# Mutating a nanobody against an Entotheonella protein

The surface this nanobody covers is made of β-strands and adjoining loops, and it mixes exposed backbone, nonpolar side chains and a cluster of acids. It belongs to an organic solvent tolerance-like N-terminal domain-containing protein from Entotheonella.

Target sequence, possibly one domain of the protein: MTFDRQTQTFLFQERVRVRRCDMTILCDRLRVFNDSAGQHVERLLFTGNVRMEQGARRVTAERAEYFDAEQKLILTGNPKAWDIEEQNELTGEEIVVFLEEDKMFVKQAHVRFHPRQQPSESP

Starting nanobody: QVQLQESGGGLVQAGGSLRLSCAVSGITGGIGGSYWYRQAPGKQRELVAIIDSRGIEIYADSAKGRFTISRDNTKNTVYLQMDNLKPEDTAVYYCNATWGGDDYWGQGTQVTVSS

Computed backbone of the complex, before any changes:
Amino acid sequence: MTFDRQTQTFLFQERVRVRRCDMTILCDRLRVFNDSAGQHVERLLFTGNVRMEQGARRVTAERAEYFDAEQKLILTGNPKAWDIEEQNELTGEEIVVFLEEDKMFVKQAHVRFHPRQQPSESP
Amino acid sequence: QVQLQESGGGLVQAGGSLRLSCAVSGITGGIGGSYWYRQAPGKQRELVAIIDSRGIEIYADSAKGRFTISRDNTKNTVYLQMDNLKPEDTAVYYCNATWGGDDYWGQGTQVTVSS
Repeated sequence: MTFDRQTQTFLFQERVRVRRCDMTILCDRLRVFNDSAGQHVERLLFTGNVRMEQGARRVTAERAEYFDAEQKLILTGNPKAWDIEEQNELTGEEIVVFLEEDKMFVKQAHVRFHPRQQPSESP
Repeated sequence: QVQLQESGGGLVQAGGSLRLSCAVSGITGGIGGSYWYRQAPGKQRELVAIIDSRGIEIYADSAKGRFTISRDNTKNTVYLQMDNLKPEDTAVYYCNATWGGDDYWGQGTQVTVSS
């Protein structure tokens, strides 16, 4: 752990692991942004081989940013999401996870793994 | 075997609401992941919303804040509540659901939003 005087942040490097309840986030680098009083975390920036696990849910990306006030996680850099109990893989330009609502929003979403069969044209 | 029946489409003025239903029959146990897609004339079919087997809701950006997907497992029915409809939402809406490792499609229901 190092303190970066230019950004007034703490930096964690190499095999970083963050746990919150049943959620675990792994990455190469974590930067912690506290409030102006230095008492509470306001934002986390995860970079490098980001992997999130929560129950059966899995998400990977190049970058993730956590916002404490909104309880949301924004994933970018080829984000992919799936559930180990389902055969679907969700991708997009950006995935937003709202941690308290079990909701996700995906920009330019694509689903893989046999998600469709063409409709029949038979009467 | 497995059949999907969509209903609830129609003609509505901008700002109005519609609730689409997709009834799934011919299965035992619960529905797996369930999807709503739409296809406007001359455009590619696009994802609107997903509800997975655990109840996690996933929305495309175009649906954010206006559409809500839900499921009633006692009726094996998936819903799409569409509020504050815009002319750009005019499309054929397709239900897709998974069961037993396969996925199944409905025939589609037309939604037309007039200005």

Nothing here is measured in a lab: the structures are predicted, and each effect is judged from a model's assessment of the interface. Numbering runs sequentially along each chain, without an antibody scheme. Mutations are always in the binder, whose variable loops are CDR1, CDR2 and CDR3. The starting design is the first running best.

## Round 1: tryptophan in place of Glu57

Glu57, in CDR2, forms backbone-to-backbone hydrogen bonds with target Asp102 and Met104 and rests against Lys103. Tryptophan brings a large predicted loss. The model cannot place the variant reliably; a bulky ring may suit the neighboring lysine less well than an acid does.

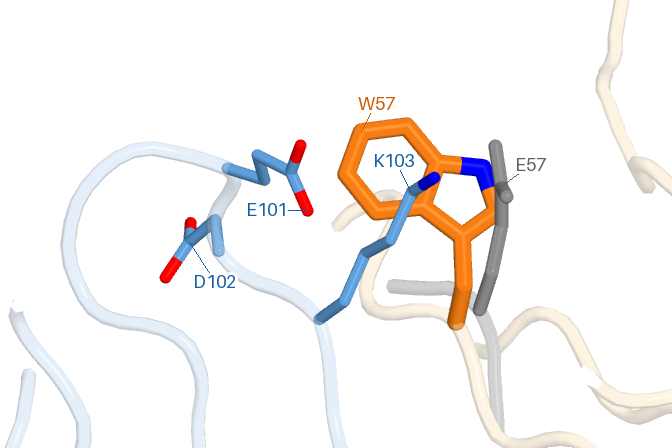
Tryptophan (orange) in place of Glu57 (gray), with target Glu101, Asp102 and Lys103 (blue). In every panel, a dashed line is a polar contact in that particular model; a bond that most other predictions lack is treated as absent in the text.

## Round 2: isoleucine in place of Asp52

Asp52, in CDR2, sits near the like charges of target Asp83 and Glu86. The calculation strongly disfavors isoleucine, and no dependable pose emerges. Removing repulsion might have helped, so the contacts do not explain this result.

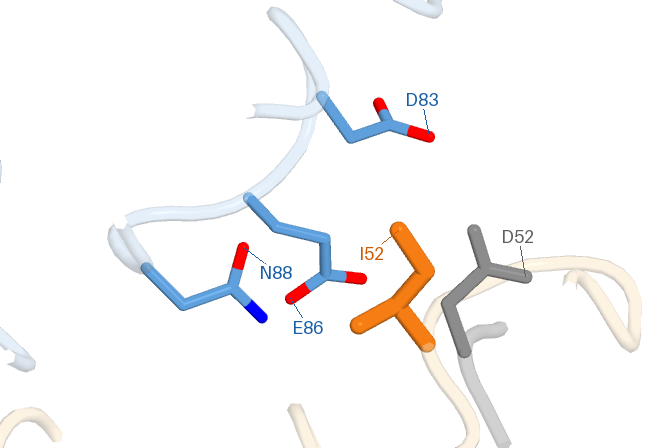
Isoleucine in place of Asp52, with target Asp83, Glu86 and Asn88.

## Round 3: tryptophan in place of Tyr59

Tyr59, in CDR2, pairs its backbone with target Met104 and Val106 and lies against Phe105. Tryptophan is expected to hurt. The pose becomes uncertain, perhaps because the larger ring disturbs that pairing.

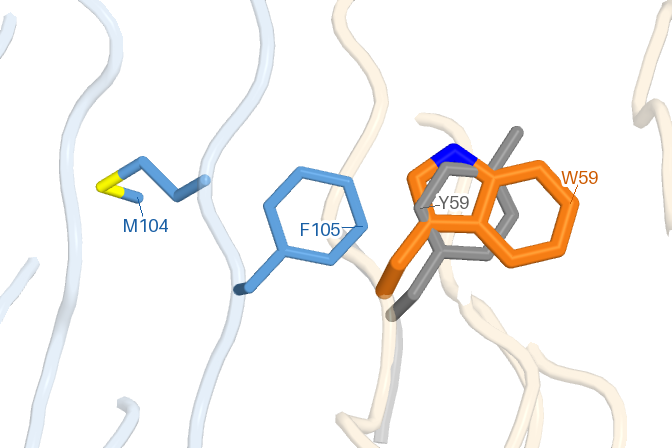
Tryptophan in place of Tyr59, with target Met104 and Phe105.

## Round 4: tyrosine in place of Ile58

Ile58, in CDR2, nestles against the target's nonpolar Leu90 and Met104. With tyrosine, the design is far less likely to bind, by the model. Its placement is unresolved; a long ring with a polar tip may fit this patch poorly.

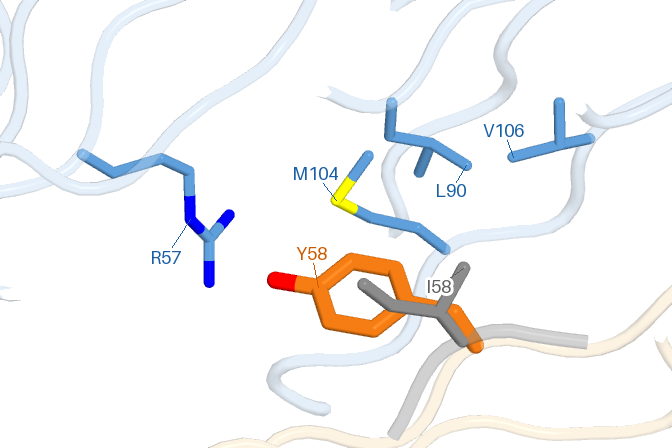
Tyrosine in place of Ile58, overlaid on the earlier pose, with target Leu90, Met104 and Val106.

## Round 5: phenylalanine in place of Ile56

Ile56, in CDR2, touches target Arg57 and Asp102. Phenylalanine is a predicted gain and joins the running best.

The ring keeps both contacts and reaches target Lys103 and Met104, probably helping by covering more of the strand. Even charged residues offer carbon chains for a ring to lie on. Elsewhere, binder Tyr35 settles against target Asn88, binder Asp103 meets target Phe113, and the backbone of binder Gly101 hydrogen-bonds to target Gln87.

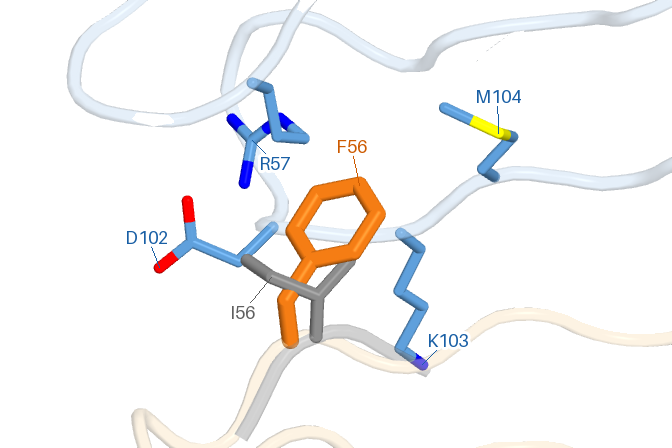
Phenylalanine in place of Ile56, with target Arg57, Asp102, Lys103 and Met104.

## Round 6: lysine in place of Gly32

Gly32, in CDR1, only grazes target Glu86. Lysine is disfavored by the calculation. The pose shifts and the lysine finds no lasting partner, so it may sacrifice glycine's flexibility for no return.

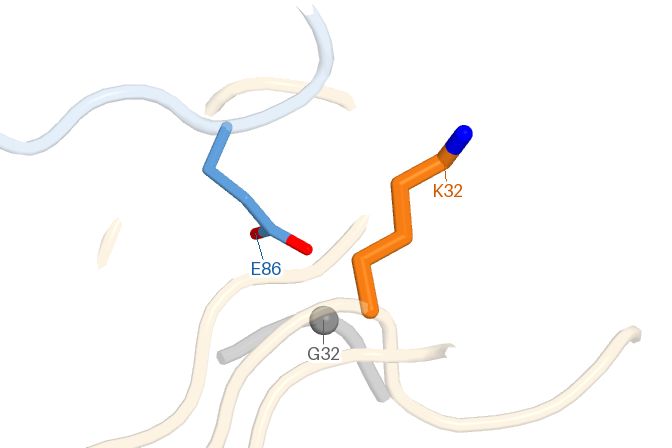
Lysine in place of Gly32, with target Glu86.

## Round 7: tyrosine in place of Gly33

Gly33, in CDR1, hydrogen-bonds through its backbone to target Glu86. Tyrosine is expected to help and is carried forward.

It hydrogen-bonds to target Asp83 and lies against both Asp83 and Glu86, while binder Thr98 gains a hydrogen bond to that glutamate. These additions apparently outweigh two losses: binder Arg54's salt bridge to target Glu85, and binder Gly101's bond to target Gln87.

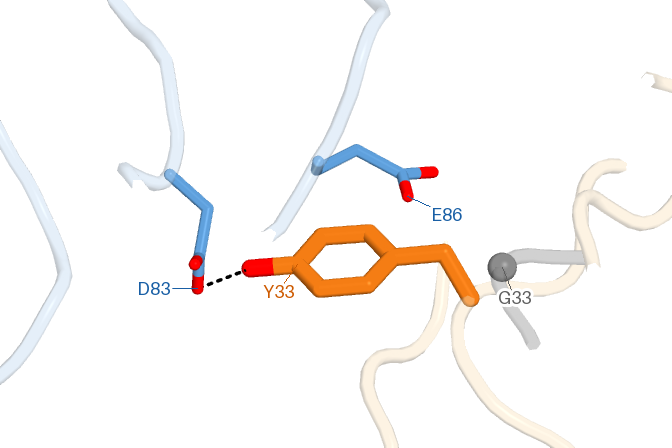
Tyrosine in place of Gly33, with target Asp83 and Glu86.

## Round 8: methionine in place of Ile58, leucine of Tyr59, asparagine of Asp102 and methionine of Asp103

Binder Ile58 and Tyr59 cover target Leu90 and Met104 through Val106. In CDR3, binder Asp102 brushes target Phe113 and Gln118, and binder Asp103 leans on Phe113. The combination is a large predicted loss and yields no reliable pose. Disturbed CDR2 packing is plausible, but no single mutation can be blamed.

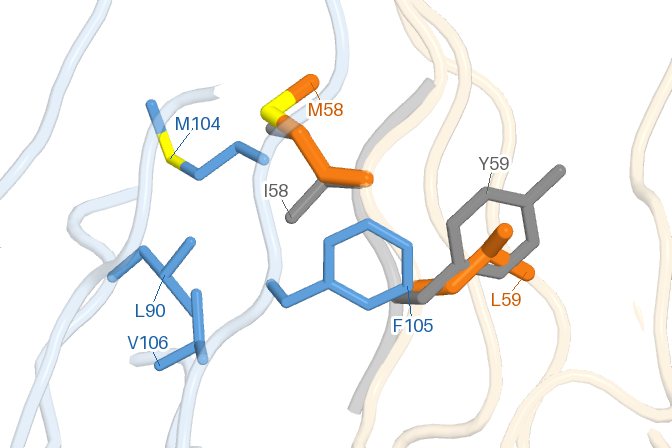
Methionine and leucine in place of Ile58 and Tyr59, overlaid on the earlier pose, with target Leu90, Met104 and Phe105.

## Round 9: leucine in place of Tyr35

Tyr35, in CDR1, touches and hydrogen-bonds to target Asn88. By the model, leucine makes binding much less likely. No clear pose remains, possibly because leucine has neither tyrosine's reach nor its hydroxyl.

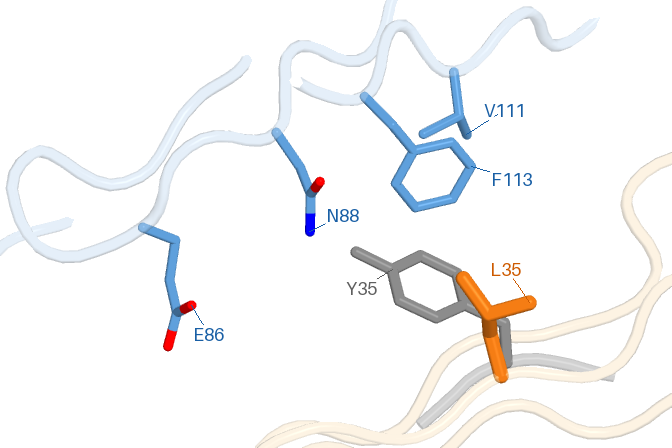
Leucine in place of Tyr35, with target Asn88, Val111 and Phe113.

## Round 10: serine in place of Gly29, lysine of Gly32, lysine of Trp99 and tyrosine of Gly101

Gly29 and Gly32 in CDR1 and Trp99 in CDR3 have no stable target contacts. Gly101, also in CDR3, skims target Gln87, Phe113, Pro115 and Arg116. The calculation favors the set, and all four enter the running best.

The pose shifts. Lys32 now rests on target Asp83 and forms salt bridges with it and Glu85, while Tyr101 lies against target Gln87 and Arg116. Lys99 only grazes target Glu86, Ser29 has no steady partner, and binder Gly100 gains a backbone hydrogen bond to Glu86.

Lys32 and Tyr101 look like contributors, but neither is isolated here. Lysine alone at position 32 is a predicted loss in round 6, before Tyr33 is present, which suggests that its value depends on its neighbors.

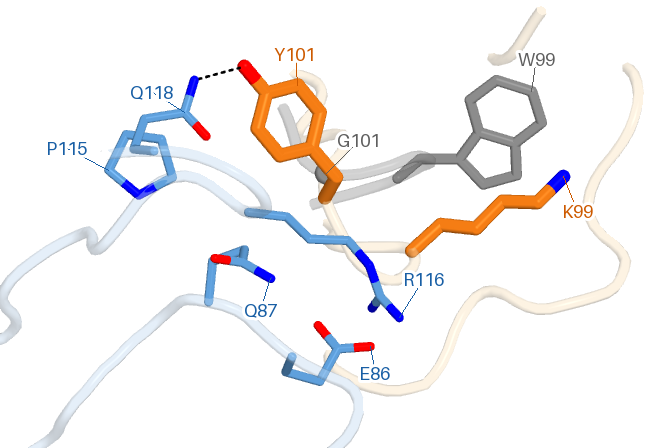
Tyrosine and lysine in place of Gly101 and Trp99, with target Glu86, Gln87 and Arg116.

## Round 11: methionine in place of Gly100

Gly100, in CDR3, hydrogen-bonds through its backbone to target Glu86. Methionine is a predicted loss. The bond survives, so the contacts give no explanation; the loop may need glycine's freedom to bend.

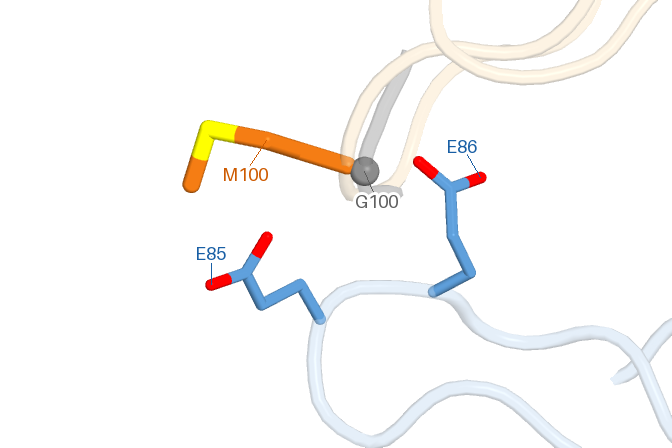
Methionine in place of Gly100, with target Glu85 and Glu86.

## Round 12: arginine in place of Tyr35

Tyr35 still hydrogen-bonds to target Asn88. Arginine is expected to hurt badly. It makes only glancing contact with Asn88, and binder Gly100 loses its bond to target Glu86. In the framework, binder Asp61 moves its hydrogen bond from target Gln108 to Val106, and binder Lys64 meets target Phe105. Taken with leucine, this suggests that the site prefers a hydroxyl held on a rigid ring.

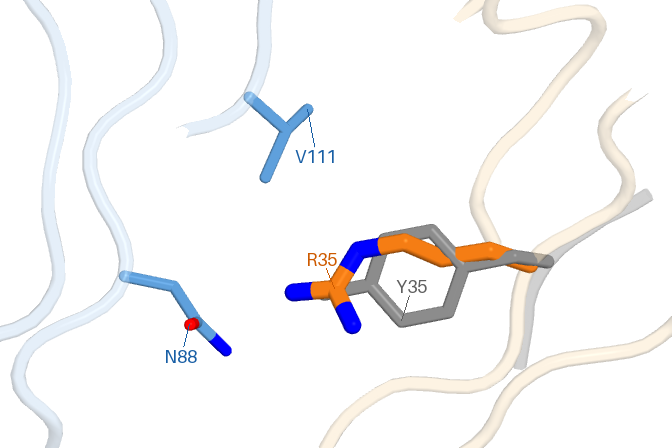
Arginine in place of Tyr35, with target Asn88 and Val111.

## Round 13: proline in place of Ile50, asparagine of Phe56, aspartate of Glu57 and histidine of Tyr101

Ile50, in CDR2, brushes target Leu90, and Phe56 covers target Arg57 and Asp102 through Met104. Glu57 pairs with that strand and salt-bridges to target Lys103, while Tyr101 touches target Gln87 and Arg116. The calculation strongly disfavors the set and gives no trustworthy pose. Proline may distort the backbone, or the shorter side chains may lose contacts; these causes cannot be separated.

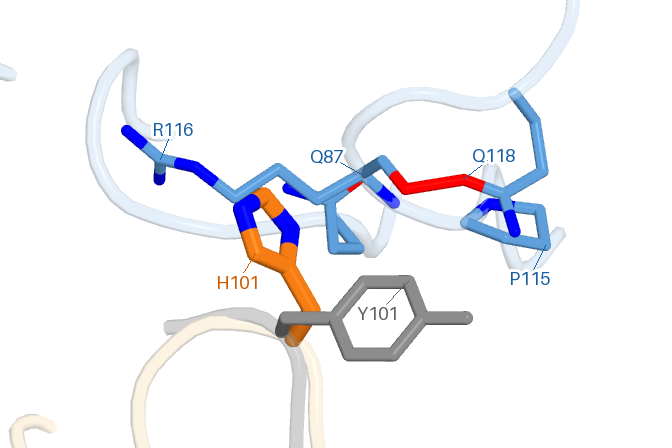
Histidine in place of Tyr101, overlaid on the earlier pose, with target Gln87, Pro115 and Arg116.

## Round 14: phenylalanine in place of Tyr35, valine of Asp52, asparagine of Gly100 and alanine of Tyr101

Tyr35 bonds to target Asn88, Asp52 by now salt-bridges to target Arg57, Gly100 bonds to target Glu86, and Tyr101 meets target Gln87 and Arg116. The predicted loss is large, and the binder's position is unresolved. Losing a hydroxyl, a charge, a flexible glycine or a ring could each contribute.

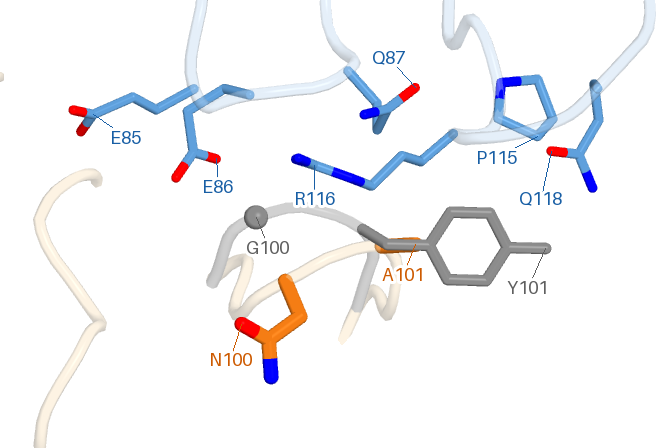
Alanine and asparagine in place of Tyr101 and Gly100, overlaid on the earlier pose, with target Glu86, Gln87 and Arg116.

## Round 15: valine in place of Ile50, threonine of Ile58, leucine of Thr98 and glutamine of Tyr101

Ile50 skims target Leu90, which Ile58 covers along with Met104. In CDR3, Thr98 bonds to target Glu86 and Tyr101 rests on target Gln87 and Arg116. This variant is far less likely to bind, by the model, and has no convincing pose. Added polarity at position 58 and the missing hydroxyl at 98 are possible causes, neither tested alone.

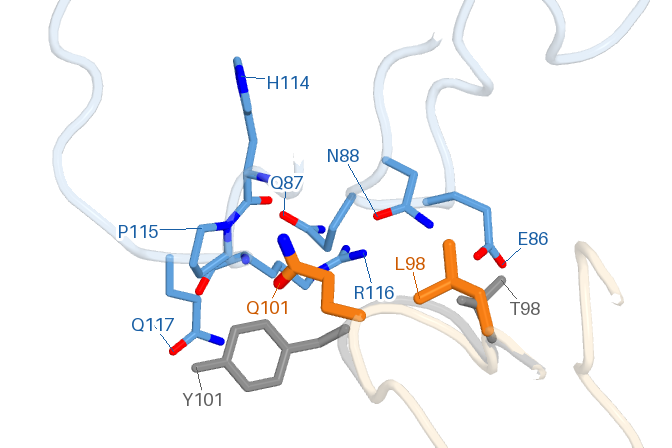
Glutamine and leucine in place of Tyr101 and Thr98, overlaid on the earlier pose, with target Glu86, Gln87 and Arg116.

## Round 16: isoleucine in place of Phe56

Phe56 spans target Arg57, Asp102, Lys103 and Met104. Returning to isoleucine is expected to hurt. The last two contacts disappear, although binder Lys32 picks up target Glu86. This mirrors round 5 and supports the idea that the ring's reach matters.

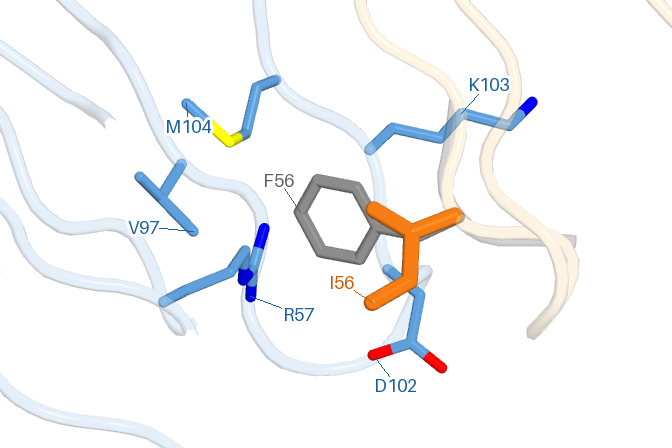
Isoleucine in place of Phe56, with target Arg57, Asp102, Lys103 and Met104.

## Round 17: leucine in place of Ile58

Ile58 sits against target Leu90 and Met104. Leucine is strongly disfavored by the calculation, and the pose is uncertain. The two side chains are isomers that branch at different carbons, so shape probably matters beyond hydrophobicity.

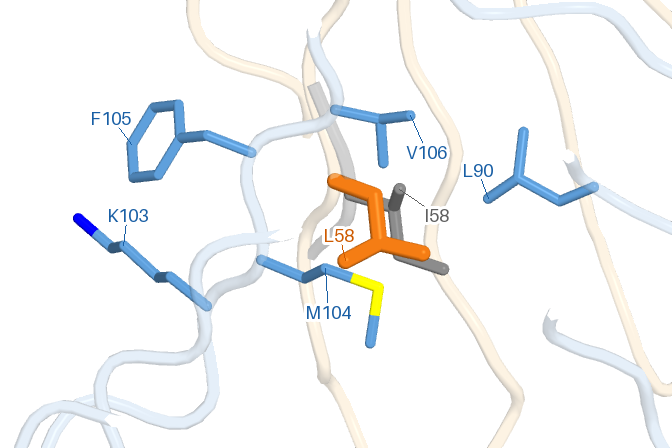
Leucine in place of Ile58, overlaid on the earlier pose, with target Leu90, Met104 and Val106.

## Round 18: phenylalanine in place of Ile58

In the running best, Ile58 again covers target Leu90 and Met104. Phenylalanine gives a large predicted loss and cannot be placed reliably. Tyrosine's hydroxyl is therefore unlikely to be the whole problem in round 4; poor shape would account for both rings.

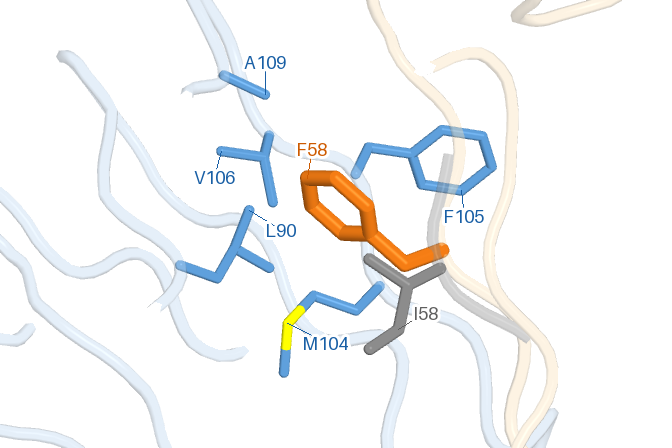
Phenylalanine in place of Ile58, overlaid on the earlier pose, with target Leu90, Met104 and Val106.

## The final design

The overall best comes from round 10 and is far more likely to bind than the start, by the model. Its new residues are Ser29, Lys32, Tyr33, Phe56, Lys99 and Tyr101.

Final sequence: QVQLQESGGGLVQAGGSLRLSCAVSGITSGIKYSYWYRQAPGKQRELVAIIDSRGFEIYADSAKGRFTISRDNTKNTVYLQMDNLKPEDTAVYYCNATKGYDDYWGQGTQVTVSS

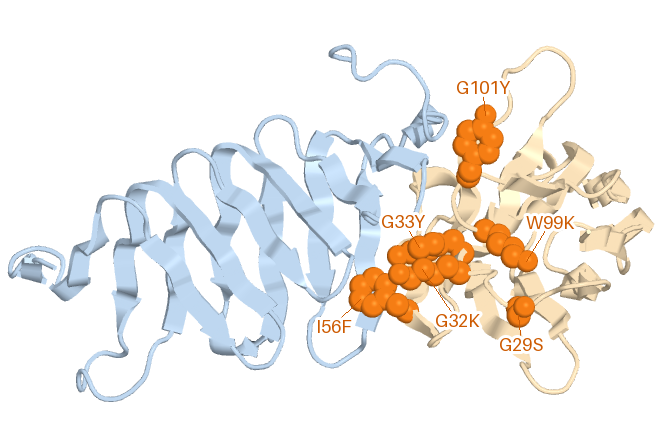
The final complex, with the target pale blue, the binder pale orange and side chains that differ from the start as orange spheres.

## What this target wants from a binder

The predictions favor a CDR2 that pairs its backbone with the target strand from Asp102 to Val106. Along it, they prefer an aromatic ring at binder position 56, glutamate at 57 beside target Lys103, isoleucine specifically at 58 against target Leu90 and Met104, and tyrosine at 59 against target Phe105.

Around the acidic loop, they favor hydrogen-bonding tyrosines at binder positions 33 and 35, facing target Asp83 and Asn88, with aspartate kept at 52 and glycine at 100. Binder Lys32 near the acids and Tyr101 against target Gln87 and Arg116 are supported only as part of a group.

The calculations argue against reshaping position 58 even conservatively, putting tryptophan at 57 or 59, making 52 nonpolar, replacing Tyr35, or assuming that a positive charge near acids will help on its own.